Target, a bacterial thioesterase: MFDDAAYHMLYSVFGWTGSSDNENRIAWADVQHTIDYKAEVSAGDILEIEAKLTKIGNKSITIYYEMKNIGNNEVAATLQVISVLFDLQTRESVVISEDLKDLASKHFR

Starting minibinder, 72 residues: QRVITIDGLPLRIEAFAEREPDDDDDDEFEFYLRARAEANKPLSRETMMRIFFRVQEINREMLDEIAEEANQ

Predicted complex (target, then binder):
Amino acid sequence: MFDDAAYHMLYSVFGWTGSSDNENRIAWADVQHTIDYKAEVSAGDILEIEAKLTKIGNKSITIYYEMKNIGNNEVAATLQVISVLFDLQTRESVVISEDLKDLASKHFR
Amino acid sequence: QRVITIDGLPLRIEAFAEREPDDDDDDEFEFYLRARAEANKPLSRETMMRIFFRVQEINREMLDEIAEEANQ
Repeated sequence: MFDDAAYHMLYSVFGWTGSSDNENRIAWADVQHTIDYKAEVSAGDILEIEAKLTKIGNKSITIYYEMKNIGNNEVAATLQVISVLFDLQTRESVVISEDLKDLASKHFR
Repeated sequence: QRVITIDGLPLRIEAFAEREPDDDDDDEFEFYLRARAEANKPLSRETMMRIFFRVQEINREMLDEIAEEANQ
């Protein structure tokens, strides 16, 4: 279920990772999660999760997570997250600056 | 560098400063997040989902730091 429950979880994460007493805080808000379960994971398997930036939009980014079983080189599950840059005081999305796009691209390459 | 536990499963999470091989640019470091775990039991879909969201939460911390830096 990704509707209201997923949205509530997003605000909890935001509060813990980026929240402060700053009233004009710009922060990322997740607006969509899509998870796909592809293969089973057994006891003893070694998992590796990596993140990849697949899209930078005007006000949003899309990050793709892949959970891979190293032993058999099989993808166990994937997660796609779409996030919007948000002004928490005004509750409006904001345009992602060119500097921010550049920094985000370097983080995920 | 960070170890967290999800449903009794230790998960090691690292942030890397590593240059992805690219023929035309040697002066940039690229950061990425990698998490690793050895499964100590068959993993349910619920446990896999919790792992994903915990890794995503940590990645969000880094993204928020980047957003703050860019807005200064």

The binder's third strand pairs with the target strand spanning Gly44 to Ile49. Its helix covers a hydrophobic patch of target Ile35, Ile49, Tyr65, Met67 and Leu79, then passes target Asp30 and Trp28 to reach His107 and Phe108. Every structure and binding effect described here comes from computation, not experiment.

Each candidate makes two substitutions in the parent sequence, the best binder so far.

## Candidate 1

What happens with leucine in place of Asn59 and methionine in place of Asp64?

Prediction: The pair is tolerated without gain, so the parent sequence stays. On the helix, Leu59 cannot keep asparagine's hydrogen bond to target Tyr65 and meets Ile63 instead, while Met64 finds no lasting partner. The binder shifts, gaining a backbone hydrogen bond to target Leu53 that may offset the losses.

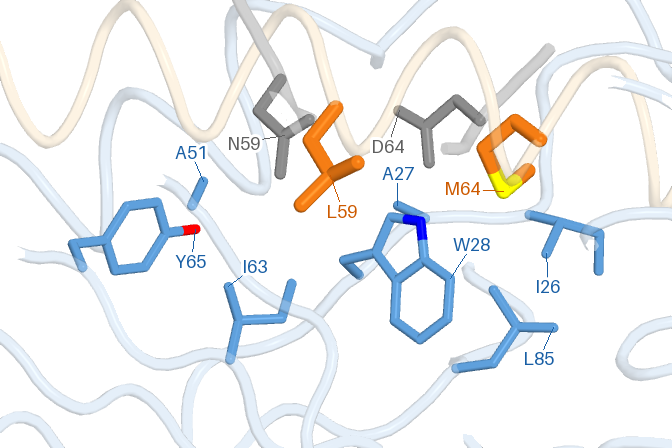
Leu59 and Met64 near target Trp28, Ile63 and Tyr65, with old side chains gray, new ones orange and target residues blue. The close-ups each come from a single predicted structure, whose polar contacts are dashed; the description keeps to bonds found in a majority of the models.

## Candidate 2

What about histidine in place of Gln56 and glutamine in place of Arg60?

Prediction: This candidate ranks better and becomes the parent sequence. Midway along the helix, His56 keeps the hydrogen bond to target Asp30, adds one to Tyr65 and reaches Val81. Gln60 replaces a salt bridge to target Asp30 with a hydrogen bond. A polar ring plausibly suits this partly hydrophobic spot, though either substitution could be responsible.

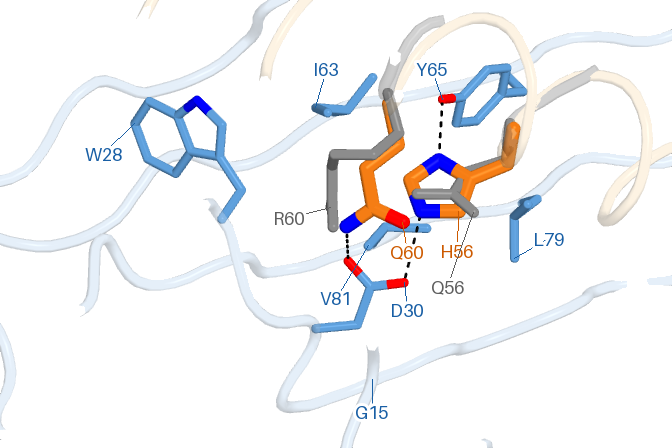
His56 and Gln60 beside target Trp28, Asp30, Tyr65 and Val81.

## Candidate 3

How does the helix fare with leucine in place of Phe52 and phenylalanine in place of Glu68?

Prediction: Together they are helpful, and both carry forward. Leu52 retains most of phenylalanine's hydrophobic contacts, giving up target Tyr65 and Glu66 while touching Ile35. Phe68 rests against target Ser20, whereas glutamate only grazes Asn24. Leucine may fit the patch more comfortably, but its effect is not isolated.

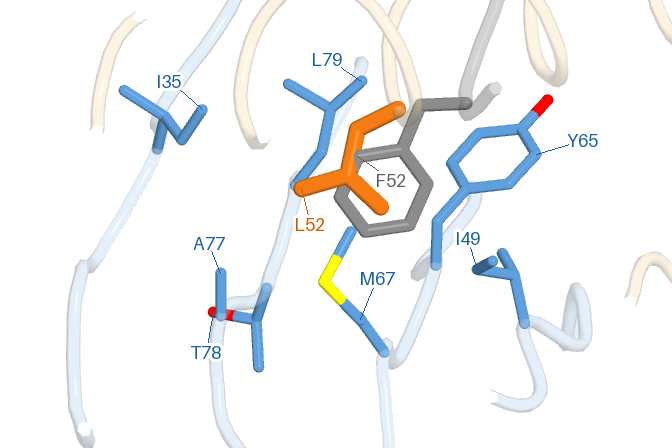
Leucine in place of Phe52, among target Ile35, Ile49, Met67 and Leu79.

## Candidate 4

What follows from isoleucine in place of Phe29 and arginine in place of Met49?

Prediction: The result is a better predicted binder and the new parent sequence. On the helix, Arg49 keeps methionine's contact with target Ile35 and adds Tyr37; arginine's long chain and flat, charged tip often suit aromatic neighbors. Strand position 29 hardly engages the target before or after, though it may still contribute.

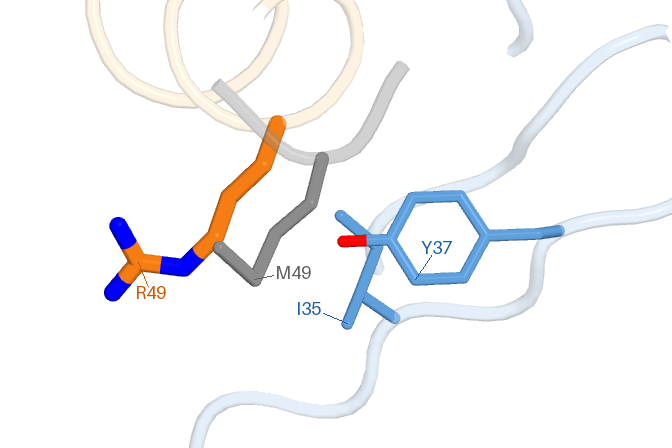
Arginine in place of Met49, beside target Ile35 and Tyr37.

## Candidate 5

What comes of arginine in place of Ala37 and valine in place of Leu52?

Prediction: The pair is very damaging and is dropped. Arg37 preserves the backbone pairing with target Leu47. Val52 touches target Tyr65, Met67 and Leu79 but loses Ile35, Ile49, Ala77 and Thr78, suggesting that valine is too short to fill the patch.

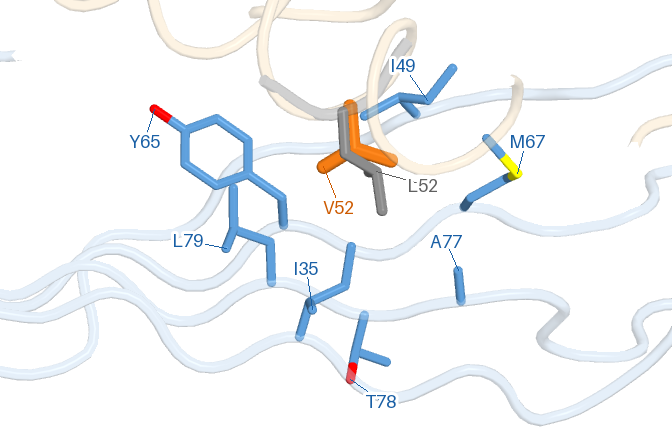
Valine in place of Leu52, with target Ile35, Tyr65, Met67 and Leu79.

## Candidate 6

How about valine in place of Arg45 and leucine in place of Asn59?

Prediction: It ranks far worse than the parent sequence. Val45 still contacts target Tyr37. Leu59 trades hydrogen bonds to target Tyr65 and His107 for packing against Ile63 and Phe108, and the binder shifts, losing strand contacts with target Lys106 and Arg109. Since candidate 1 tolerates Leu59, the cost may depend on the newer parent sequence or on Val45.

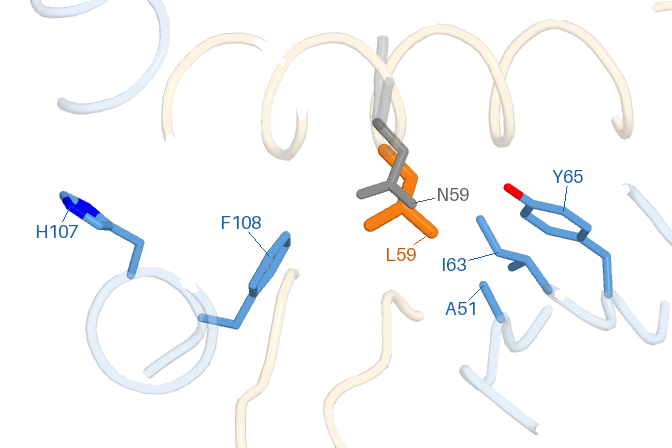
Leucine in place of Asn59, near target Ile63, Tyr65, His107 and Phe108.

## Candidate 7

What is the effect of glutamine in place of Arg36 and glutamate in place of Leu63?

Prediction: The combination is computed to be strongly unfavorable. On the strand, Gln36 turns a salt bridge with target Glu48 into a hydrogen bond. On the helix, Glu63 loses the backbone hydrogen bond to target Trp28 and holds a charge against His107 and Phe108, where shedding water is probably costly.

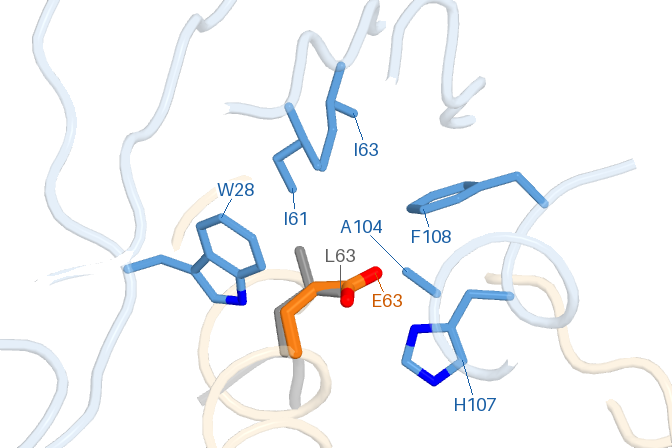
Glutamate in place of Leu63, near target Trp28, His107 and Phe108.

## Candidate 8

What changes with lysine in place of Arg36 and tyrosine in place of His56?

Prediction: This is a poorer predicted binder. Lys36 touches target Glu48 but loses the salt bridge, despite keeping its charge. Tyr56 still bonds to target Asp30, but switches its other hydrogen bond from Tyr65 to His33. Either the lost ion pair or the bulkier ring could be the cause.

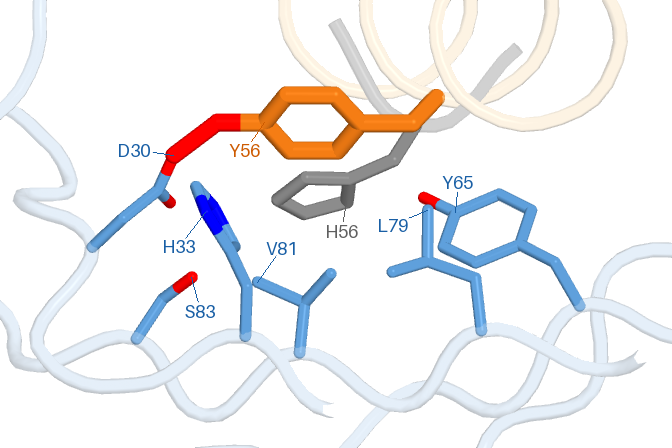
Tyrosine in place of His56, with target Asp30, His33 and Tyr65.

## Candidate 9

How does the binder respond to proline in place of Asn59 and glycine in place of Leu63?

Prediction: These substitutions are very harmful. Pro59 loses the hydrogen bonds to target Tyr65 and His107, Gly63 has no side chain to lay against target His107 and Phe108, and the binder moves. Both residues also tend to destabilize helices, which likely compounds the loss.

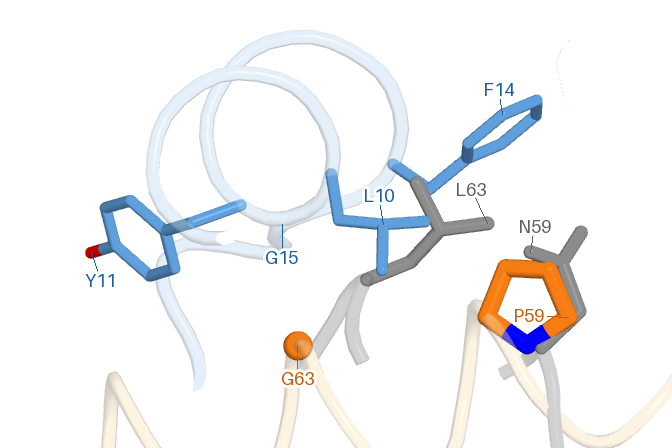
Pro59 and Gly63 near target Leu10, Tyr11 and Phe14, with the old binder overlaid on the new pose.

## Candidate 10

What about methionine in place of Ala39 and serine in place of Lys41?

Prediction: The candidate ranks far worse. At the strand's end, Met39 keeps the backbone bonds to target Gly44 and Asp45 and adds packing against Val41, Asp45 and Leu47. Binder loop position 41 remains marginal, while binder Arg49 loses target Tyr37. These contacts do not explain so large a drop.

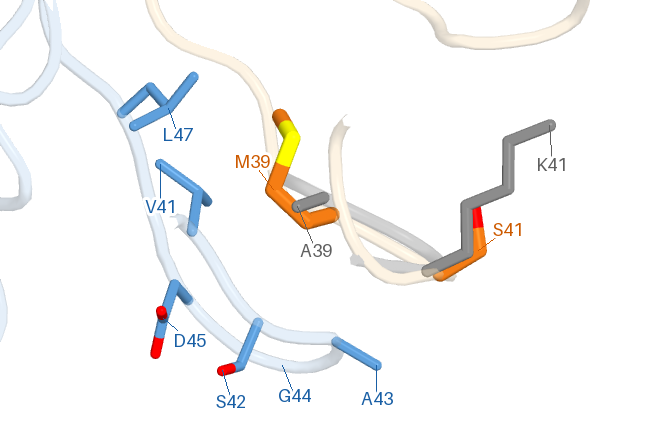
Met39 and Ser41 beside target Val41, Ser42, Asp45 and Leu47.

## Candidate 11

How does the strand fare with histidine in place of Arg34 and phenylalanine in place of Ala35?

Prediction: The pair is unfavorable. His34 offers a hydrogen bond to target Glu48 where arginine forms salt bridges with Glu48 and Glu50. Phe35, like alanine, contacts only target Ile49. A mostly neutral histidine probably complements this acidic surface less well.

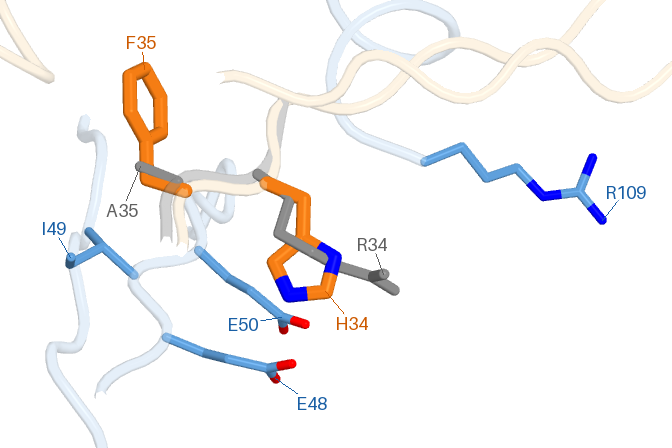
His34 and Phe35 opposite target Glu48, Ile49 and Glu50.

## Candidate 12

What happens with methionine in place of Arg45 and leucine in place of Ile51?

Prediction: It ranks worse. Early in the helix, Met45 keeps the contact with target Tyr37. Leu51 holds target Met67 but loses Ile49, as does binder Ala35. Isoleucine's branching may fit better here, although removing arginine could also matter.

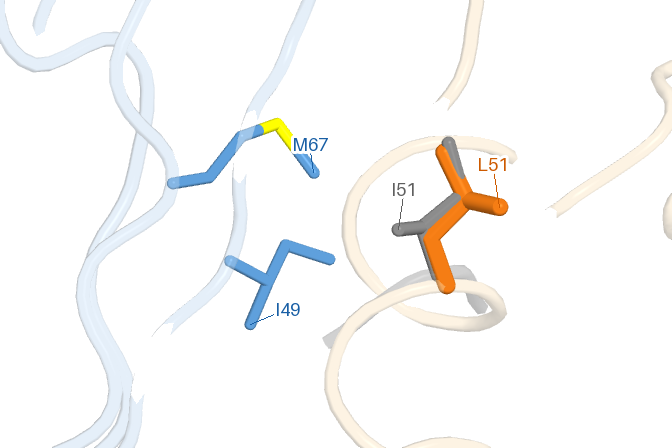
Leucine in place of Ile51, beside target Ile49 and Met67.

## Candidate 13

What results from aspartate in place of Glu18 and glutamine in place of Glu65?

Prediction: The pair is harmless but no improvement, and is not kept. On the second strand, the shorter Asp18 loses the salt bridge to target Arg109. On the helix, Gln65 settles against target Leu10, which glutamate only brushes. The bridge may be dispensable, or the effects may cancel.

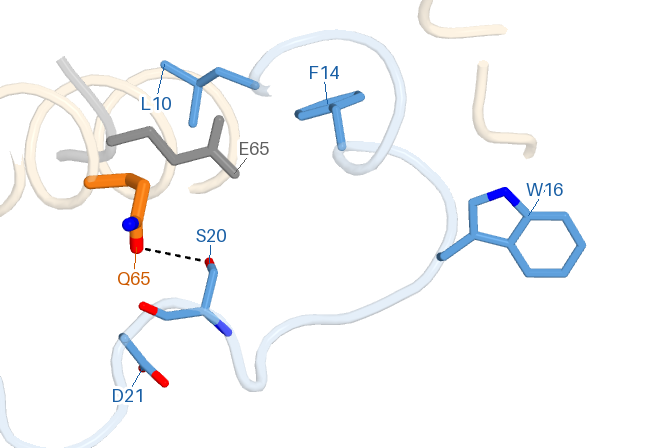
Glutamine in place of Glu65, near target Leu10 and Phe14.

## Candidate 14

How about arginine in place of Glu38 and glutamate in place of Asp64?

Prediction: Together they are harmful. Arg38 keeps the strand's contact with target Ile46 and adds a hydrogen bond to the Gly44 backbone. Glu64 loses aspartate's packing against target Ala27 and its bond to the Trp28 backbone, perhaps because the extra length misplaces the carboxylate.

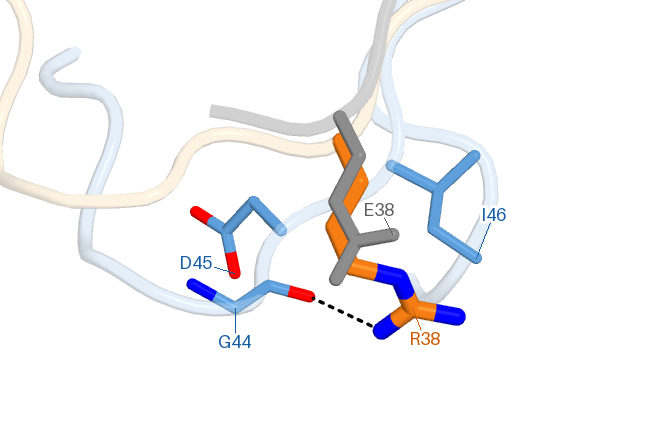
Arginine in place of Glu38, with target Gly44, Asp45 and Ile46.

## Candidate 15

What follows from glutamine in place of Arg34 and alanine in place of Val55?

Prediction: A poorer predicted binder results. Gln34 reaches target Glu48 and Glu50 with hydrogen bonds instead of salt bridges. On the helix, Ala55 scarcely reaches target Ile49 and Tyr65, which valine covers. Lost charge pairing and lost packing are both plausible causes.

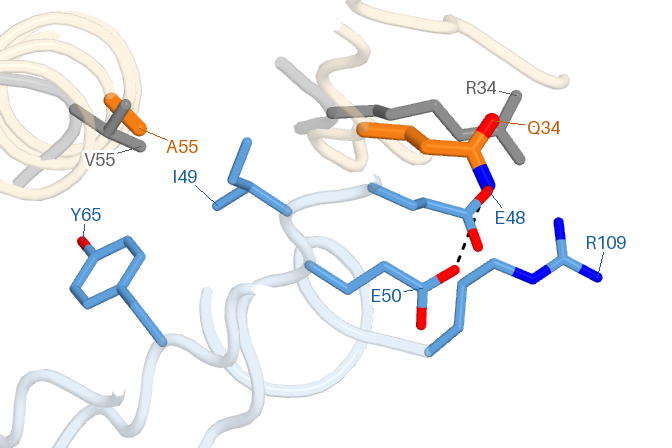
Gln34 and Ala55 with target Glu48, Ile49, Glu50 and Tyr65.

## Candidate 16

What comes of tyrosine in place of Phe53 and serine in place of Ala67?

Prediction: Adding these hydroxyls to the helix is unfavorable. Tyr53 keeps target His33 and Leu79 but gains no hydrogen bond to the target. Ser67 stays against target Leu100 and bonds to Trp28, which loses its bond to the backbone of binder Leu63. The hydroxyls may not repay the cost of leaving water.

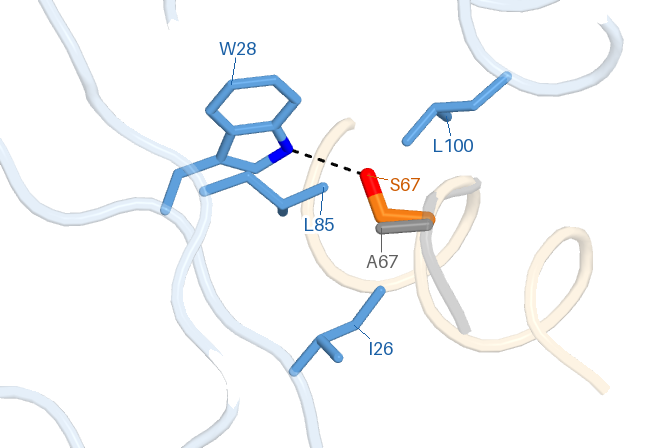
Serine in place of Ala67, near target Trp28 and Leu100.

## What the target wants

Candidate 4 is the best overall and ranks far better than the start, carrying Ile29, Arg49, Leu52, His56, Gln60 and Phe68.

Final sequence: QRVITIDGLPLRIEAFAEREPDDDDDDEIEFYLRARAEANKPLSRETMRRILFRVHEINQEMLDEIAFEANQ

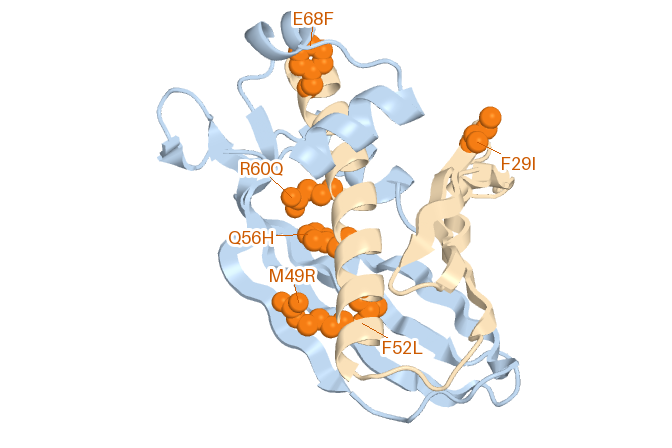
The final complex, with the target pale blue, the binder pale orange and side chains that differ from the start as orange spheres.

Because substitutions come in pairs, each preference is an inference. The predictions favor a binder strand that pairs through the backbone at positions 35, 37 and 39, with Arg34 and Arg36 facing the acidic surface of target Glu48 and Glu50.

On the binder helix, they favor hydrophobic Ile51, Leu52 and Val55 over the patch around target Ile49, and Leu63 against target His107 and Phe108. Binder Arg49 adds packing against target Tyr37. Compact polar residues supply hydrogen bonds: His56 to target Asp30 and Tyr65, Asn59 to target Tyr65 and His107, and Asp64 to the target Trp28 backbone.

The predictions disfavor replacing the strand arginines, going smaller than Leu52 or Val55, placing a negative charge at position 63, and putting proline or glycine in the helix. Extra contacts alone, as with binder Met39 or Arg38, do not ensure better predicted binding.